# Fitting a nanobody to a glycine-rich face of a PAAR domain

How do you grip a surface where many residues have no side chain? The target is a zinc-binding Pro-Ala-Ala-Arg (PAAR) domain protein from Rhodanobacteraceae, associated with type VI secretion. The site mixes glycines, which offer little but backbone, with hydrophobic patches and scattered charges, so a binder has to match shape and polarity together.

Target sequence: MTGRLIVVGDLHSHGGTMEHGCAHARIDGLAIVRLGDEAACPQHGKTRVATASSGIRYHGAVAACDGDELECGAVLMARQHRVTRI

Starting nanobody: QVQLVESGGGLVQAGGSLRLSCAVSGRTSDIAYLGWFRQAPGKEREFVAGIVTENDRTYVADSAKGRFTISRDNAKNSVYLQMDSLKPEDTALYYCAALEVSYSRSGPRVSSYYYWGQGTQVTVSS

This is the structural model for those sequences.
């Protein structure tokens, strides 16, 4: 977890981005991505966050971190590992 | 607004190597990800390798792991796919792709758009 939560606009290893997140939980204006949130994959179409390892819940669902996976196997990647505002 | 031109494809014997190049031009400031995809006849397009432009973090598909390496040269606005230990199964049309990410001013919404090159053919003979 180590302070690298996933927000909308973050990428996944199959080359897509997280376009959906929690409406009421934001980091720097960007919605936090949680278990079950939808993503698009250029190879697999619609997919969802399958793991969320942060240990932090926002409105009932656990937030995803760098290294968590989508159902299609893509790995989530936080854009800025040195951002201290998380 | 982004143009991608692939080169470096060709015919090679199994076990051989090729290096694909992709020249990236146009407005690139919002491009977050550069990658290679391939499509063999009768199959769906599949991810091969990608690189995050912010920090050069890379991923390679399991089918190519240990054999293919993605890199880029910022000074030349180019991305490369080094393909070693080629197999007949690697025969495909290889596409360079760029992902543009745009943030909404008025909400938490993000949108994305893919730019695709025309493809370069790689044929691996046995």
């Amino acid at each position: 977890m180590t302070g690298r939560l996933i927000v909308v606009g973050d990428l996944h290893s199959h080359g897509g981005t997280m376009e959906h997140g929690c409406a009421h939980a934001r980091i720097d204006g960007l919605a936090i991505v949680r278990l079950g949130d939808e993503a698009a994959c250029p190879q697999h179409g619609k997919t969802r966050v399958a793991t969320a390892s942060s240990g932090i819940r926002y409105h009932g669902a656990v937030a995803a971190c760098d290294g968590d996976e989508l159902e299609c196997g893509a790995v989530l990647m936080a854009r800025q590992h040195r951002v201290t505002r998380i | 607004q982004v143009q991608l031109v692939e080169s470096g494809g060709g015919l090679v014997q199994a076990g051989g190597s090729l290096r694909l190049s992709c020249a990236v031009s146009g407005r690139t400031s919002d491009i977050a990800y550069l990658g290679w995809f391939r499509q063999a006849p009768g199959k769906e397009r599949e991810f091969v390798a990608g690189i995050v432009t912010e920090n050069d973090r890379t991923y390679v598909a399991d089918s190519a792991k240990g054999r293919f390496t993605i890199s880029r040269d910022n000074a030349k606005n180019s991305v490369y796919l080094q393909m070693d230990s080629l197999k007949p199964e690697d025969t495909a049309l290889y596409y360079c792709a760029a992902l543009e990410v745009s943030y909404s001013r008025s909400g938490p919404r993000v949108s994305s758009y893919y730019y695709w090159g025309q493809g370069t053919q790689v044929t691996v003979s046995s």

Numbering runs sequentially along each chain, not by an antibody scheme. All structures and binding outcomes here are computed predictions, not measurements. Each step alters the binder and is compared with the working design, the best one so far.

## 1. Y114I

In the binder's CDR3, Y114 hydrogen-bonds to the backbone of target G15 and G16 and rests against G15 and P42. The predicted verdict on Y114I is a loss. The model cannot place the variant reliably. Isoleucine has neither the ring nor the hydroxyl, and the starting design may have little to compensate with. Y114 stays.

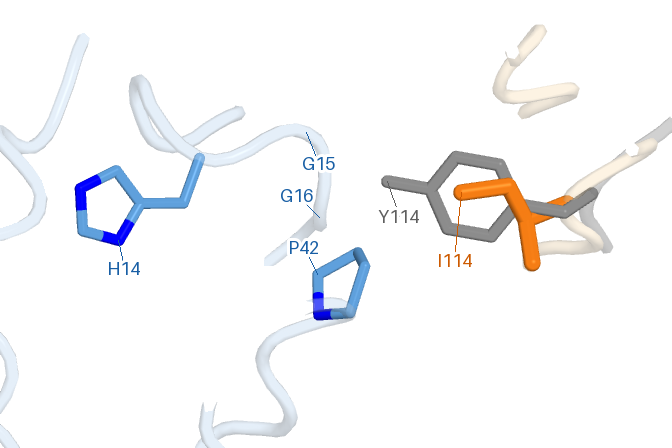
Y114I beside target H14, G15, G16 and P42, with the old side chain gray, the new one orange and target residues blue. Dashes in these pictures mark polar contacts in a single prediction; only those that persist from model to model count as bonds in the text.

## 2. Y33W

The binder's Y33, in CDR1, touches target L11 and G15 and hydrogen-bonds to the S13 backbone. According to the prediction, Y33W makes the binder better at holding the target. Tryptophan gives up L11 and the hydrogen bond to lie against H14 and G15. Its broad ring probably suits the flat surface that glycine leaves open. W33 joins the working design.

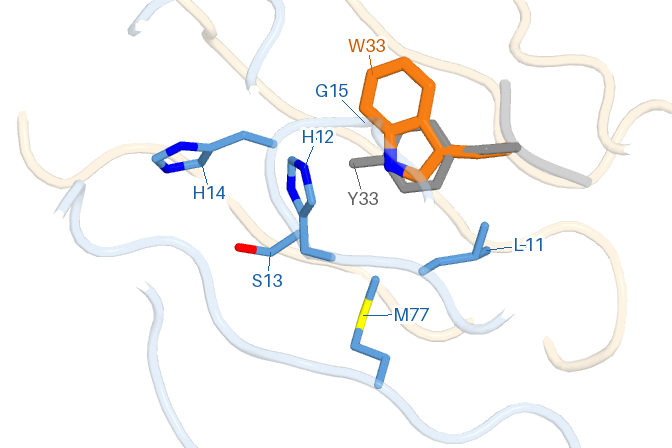
Y33W with target L11 through G15 and M77.

## 3. L99Y/Y114K

In CDR3, L99 contacts target G16, while Y114 touches G15 and P42 and bonds to the G15 backbone. For predicted binding, L99Y/Y114K is very harmful, and no dependable pose emerges. Tyrosine could crowd the glycines, or lysine could put a charge where it has no partner, but the two effects cannot be separated. Neither change is kept.

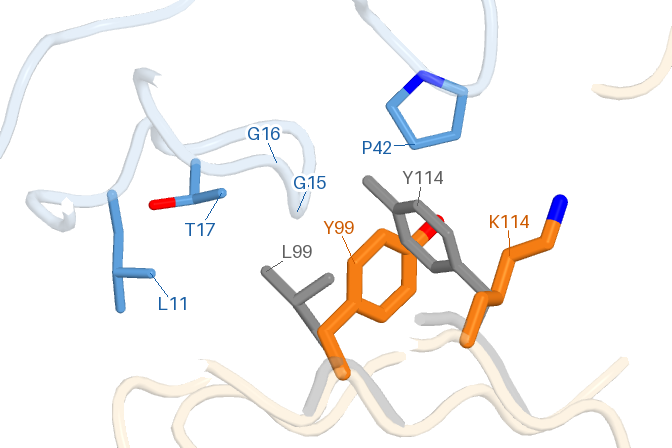
L99Y/Y114K laid onto the earlier design's pose, near target L11, G15, G16, T17 and P42.

## 4. G107T

The binder's G107 sits in CDR3 without lasting target contact. If the binder takes on G107T, its engagement will likely be preserved. Threonine finds no steady partner either, which may explain the tolerance. Elsewhere, binder Y59 gains contact with target M77, and binder S112 loses its backbone bond to target E19. The working design keeps glycine.

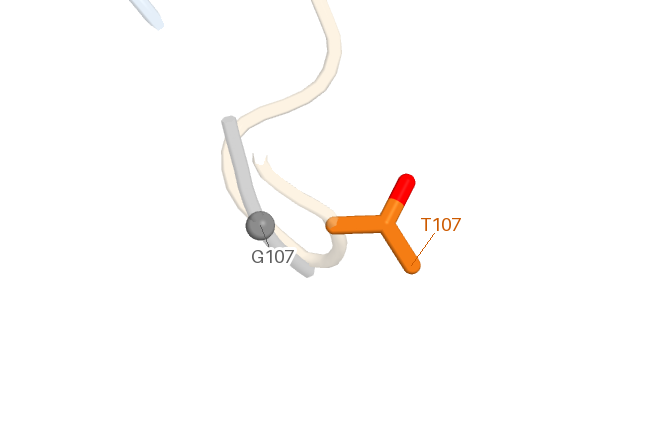
G107T, with no target residue close enough to be drawn.

## 5. V101E

V101, in CDR3, leans on target T17. The computed verdict on V101E is a heavy loss. Glutamate forms a salt bridge with target R79, but the pose shifts: binder Y103 leaves target G9 and L30, binder R105 moves onto them, and binder V110 also leaves G9. The new charge pair apparently cannot repay the disturbed fit, so V101 stays.

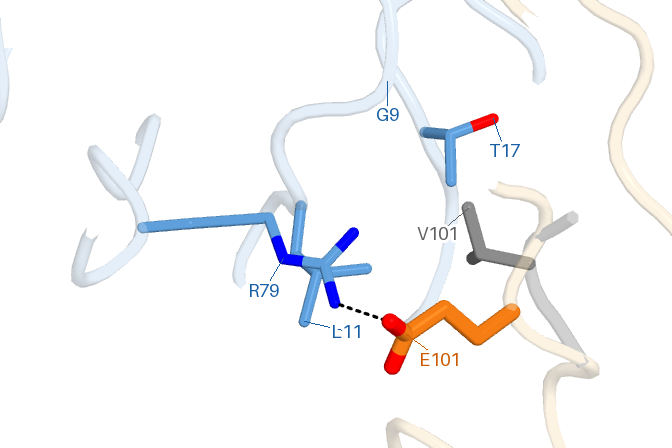
V101E among target G9, L11, T17 and R79.

## 6. Y113K/Y114V

Of these CDR3 neighbors, Y113 has no regular target contact, while Y114 meets G15 and P42 and bonds to the G15 backbone. The prediction says Y113K/Y114V improves the binder's hold. K113 also stays clear of the target, and V114 only grazes G15 and P42. Meanwhile, binder W33 gains a bond to the target's S13 backbone, and binder L99 reaches G15.

Less bulk may let these residues settle in. The similar Y114I fared worse in step 1, but without W33 or K113, so context may matter. Both changes carry forward, with the credit shared.

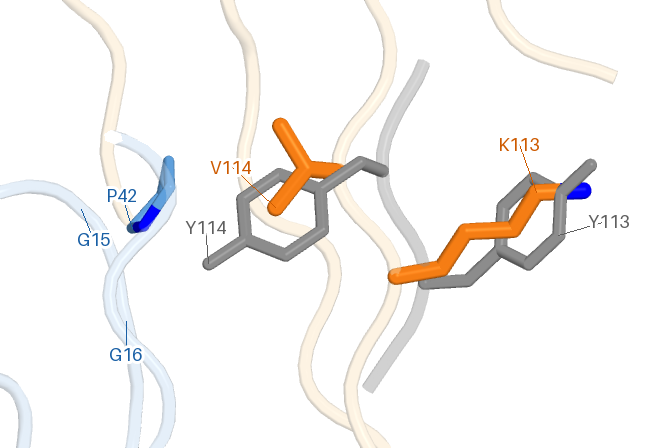
Y113K/Y114V near target G15, G16 and P42.

## 7. S112R

S112, in CDR3, hydrogen-bonds to target E19 through both backbone and side chain. For binding, S112R is predicted to be severely damaging, and the model finds no convincing arrangement. Arginine looks like a natural partner for glutamate, but it is probably too long for a spot where serine fits at close range. S112 remains.

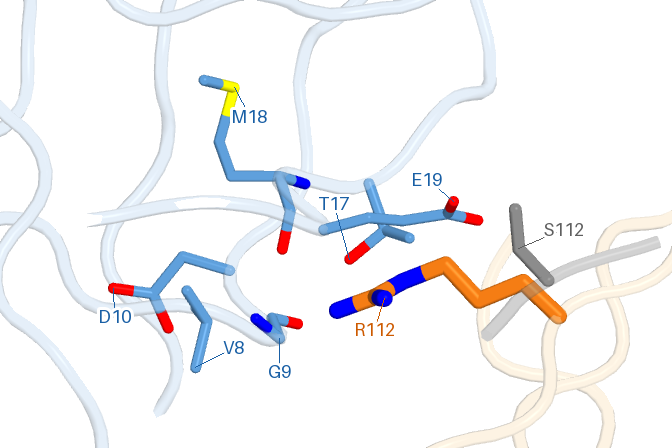
S112R laid onto the earlier design's pose, near target V8, G9, D10, T17, M18 and E19.

## 8. W33Y/G107T

Binder W33 covers target H14 and G15 and bonds to the S13 backbone, while G107 has no steady partner. With W33Y/G107T, engagement will likely be badly impaired. The variant has no reliable pose. Steps 2 and 4 make the loss of tryptophan the likelier cause, though neither change is isolated in this background. Both are dropped.

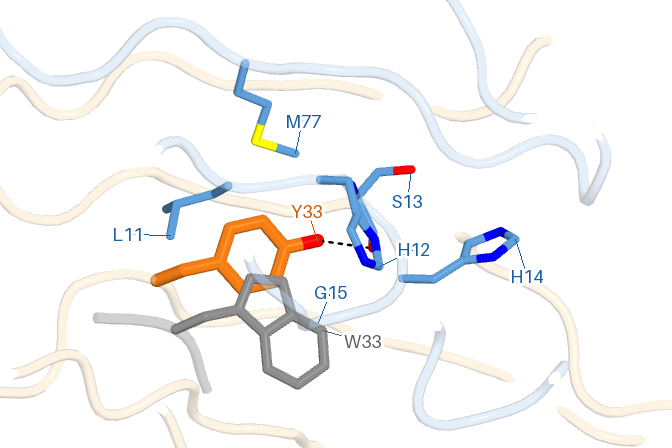
W33Y with target L11 through G15 and M77.

## 9. V52P

In CDR2, V52 touches target L11 and M77. The predicted verdict on V52P is a gain. Proline keeps only M77, binder W33 loses its bond to target S13, and binder E54 loses its salt bridge to target R79. The contacts do not explain the improvement, though proline might stiffen the loop in a useful shape. P52 enters the working design.

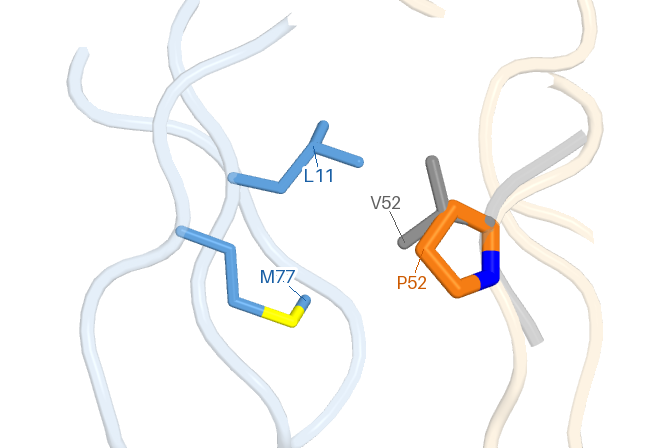
V52P beside target L11 and M77.

## 10. W33N

The binder's W33 now rests on target H14 and G15. According to the prediction, W33N makes the binder far worse at holding the target, with no trustworthy pose. Asparagine can hydrogen-bond, but it probably covers too little of this surface to replace the indole ring. W33 stays.

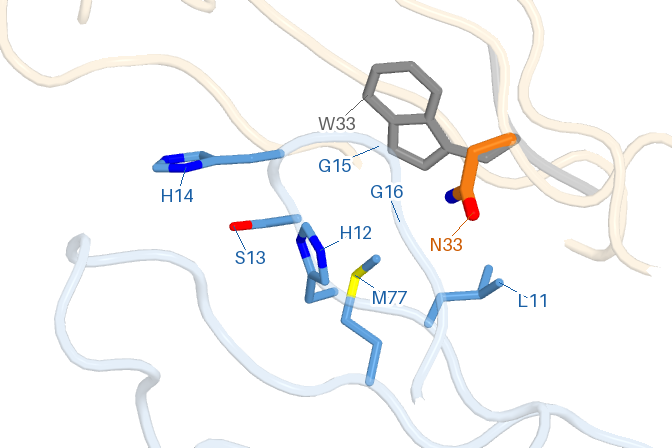
W33N laid onto the earlier design's pose, near target L11 through G16 and M77.

## 11. Y59H

Y59, in CDR2, lies across target S13, V75 and M77. For predicted binding, Y59H makes little difference. Histidine touches the same residues, suggesting that a smaller, more polar ring can do the job. With no clear gain, the working design keeps tyrosine.

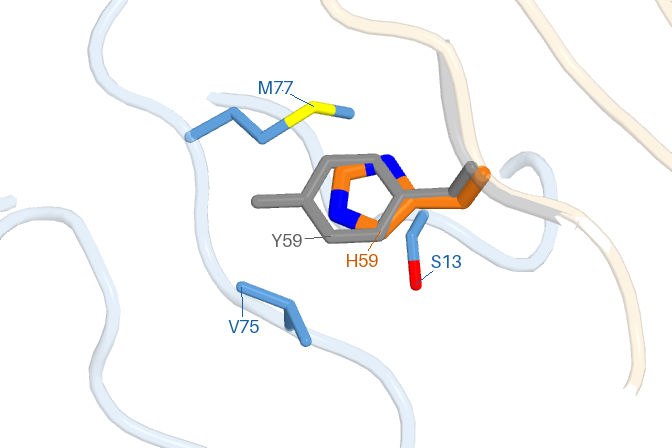
Y59H against target S13, V75 and M77.

## 12. Y103D/P108S

In CDR3, Y103 contacts target G9 and L30 and hydrogen-bonds to R79 and the G9 backbone, while P108 sits against target R26. If the binder adopts Y103D/P108S, its engagement will likely be weakened. D103 makes no lasting contact. S108 hydrogen-bonds to R26, the binder's G107 backbone bonds to target R26 and A31, and binder R109 meets target H20.

These additions may not make up for the tyrosine's reach, although losing proline's rigidity could also matter. The pair is discarded.

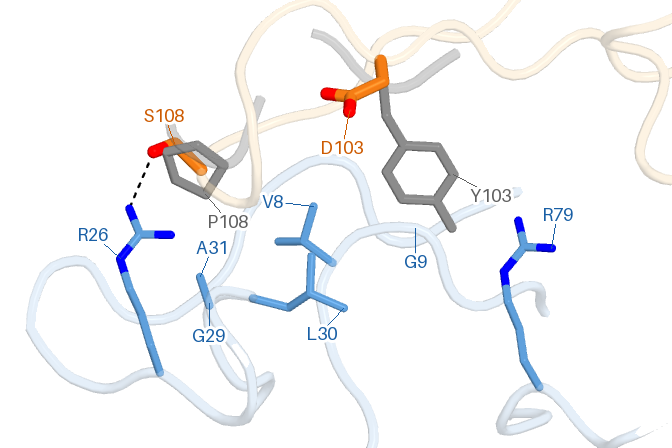
Y103D/P108S with target V8, G9, R26, G29, L30, A31 and R79.

## 13. S112G

Binder S112 still holds target E19 by backbone and hydroxyl. The computed verdict on S112G is a large loss. Glycine retains only the backbone bond, and the pose shifts. Binder W33 moves from target H14 and G15 to G9, L11 and R79, while binder A32 leaves L11. Serine's hydroxyl, or its less flexible backbone, probably helps keep the interface aligned. S112 stays.

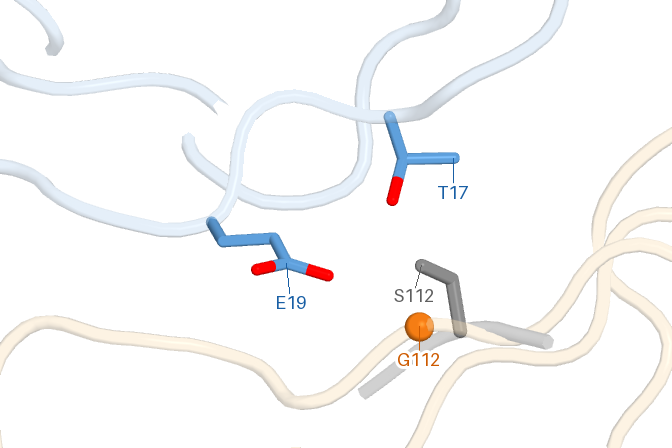
S112G beside target T17 and E19.

## 14. W33S

This change returns to the binder ring that covers target H14 and G15. The prediction has W33S holding the target far less well, and the model cannot settle on a placement. As with asparagine, a small polar group seems unable to stand in for a broad aromatic face. Tryptophan is retained.

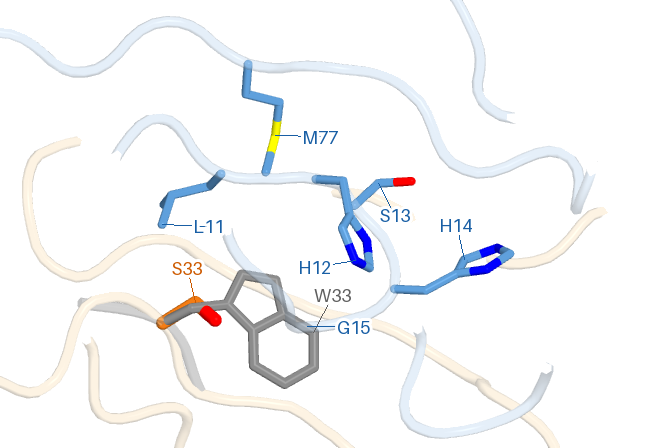
W33S laid onto the earlier design's pose, near target L11 through G15 and M77.

## 15. S112H

Here the binder's serine, hydrogen-bonded to target E19, becomes a ring. For binding, S112H is predicted to be very harmful. Histidine touches target T17 and E19 and keeps a side-chain bond to E19, but the backbone bond disappears and binder V101 leaves T17. Alongside arginine and glycine, this suggests the position needs both small size and a polar tip. S112 remains.

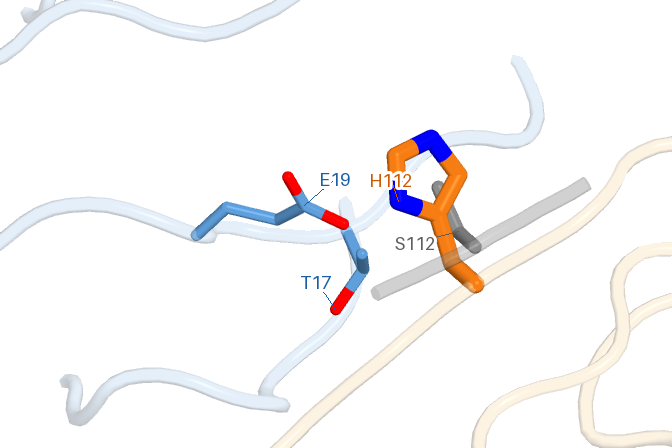
S112H beside target T17 and E19.

## 16. L99I

The binder's L99 lies against target G15 and G16. With L99I, engagement will likely be sharply reduced. Isoleucine contacts target L11 instead, and the pose shifts. Binder W33 trades H14 and G15 for L11, M77 and R79, and binder A32 loses L11. Branching closer to the backbone may spoil the fit against the glycines. Leucine stays.

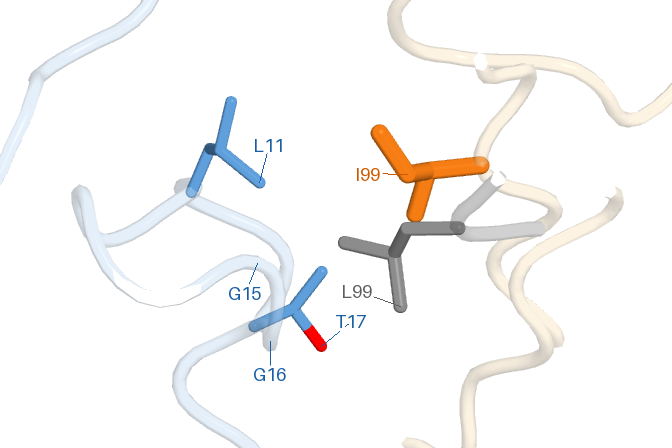
L99I among target L11, G15, G16 and T17.

## 17. E54D/V110I

E54, in CDR2, touches target R79 and Q80 and bonds to the Q80 backbone. V110, in CDR3, contacts target V8 and G9. The predicted verdict on E54D/V110I is a major loss. D54 forms a salt bridge with R79 but lets go of Q80. I110 keeps V8 and swaps G9 for E19, adding a backbone-to-backbone bond there.

Binder W33 gains target L11 and binder P108 gains G21 and A23, but binder R57 leaves M77 and L99 leaves G15. Small changes in length may be straining the wider fit, though neither can be singled out. Both are dropped.

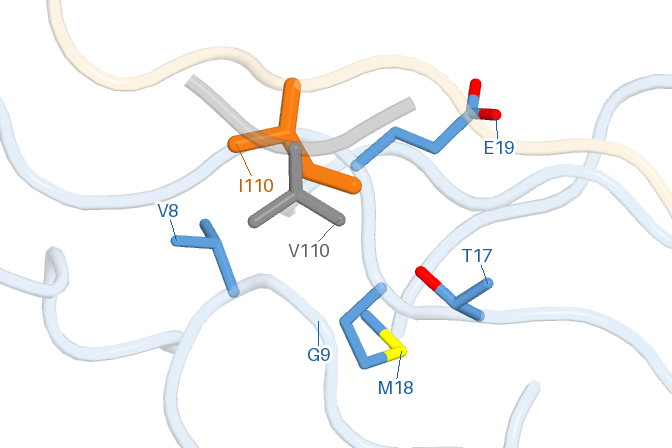
V110I with target V8, G9, T17, M18 and E19.

## 18. Y59W/V110I

Binder Y59 spans target S13, V75 and M77, and V110 meets V8 and G9. According to the prediction, Y59W/V110I makes the binder worse at holding the target. W59 keeps S13 and V75 but loses M77. I110 adds E19 to valine's contacts, while binder S112 loses its backbone bond to E19. Extra bulk at either position could be responsible. The working design is unchanged.

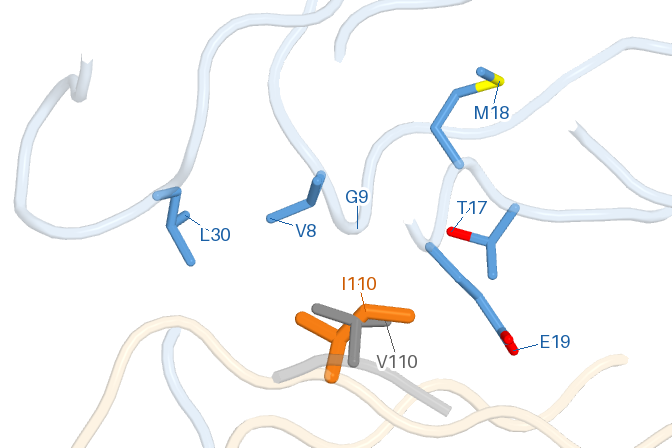
V110I with target V8, G9, T17, M18, E19 and L30.

## What this target wants

The best design carries Y33W/V52P/Y113K/Y114V. It is predicted to bind far better than the start, with a confidently modelled interface.

Final nanobody: QVQLVESGGGLVQAGGSLRLSCAVSGRTSDIAWLGWFRQAPGKEREFVAGIPTENDRTYVADSAKGRFTISRDNAKNSVYLQMDSLKPEDTALYYCAALEVSYSRSGPRVSSKVYWGQGTQVTVSS

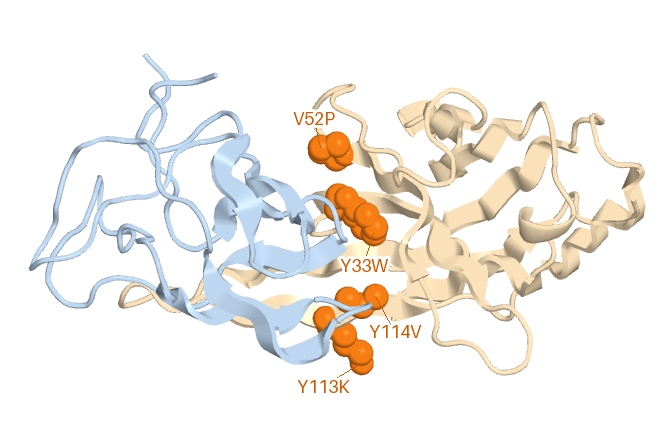
The final complex, with the target pale blue, the binder pale orange and side chains that differ from the start as orange spheres.

The predictions favor close coverage of the target's H14–G16 stretch, using a broad tryptophan at binder position 33 and leucine at 99. They also favor a small hydroxyl at 112 for target E19, valine at 101 beside T17, and proline at 52 against M77. At 59, either tyrosine or histidine serves the S13/V75/M77 patch.

Other preferences rest on paired changes and are less certain: binder Y103 across target G9, L30 and R79, P108 against R26, V110 against V8 and G9, E54 reaching Q80, and K113 together with V114. The binder's R57 salt bridge to target D66 and its framework contacts with H14, P42 and Q43 persist, but those binder positions are untested.

The predictions argue against shrinking position 33, resizing 112, or assuming that isoleucine can replace leucine. They also warn against chasing charge pairs: both variants that add a salt bridge to target R79 fare far worse, while V52P loses one and improves. On this surface, the overall fit appears to count for more than an added bond.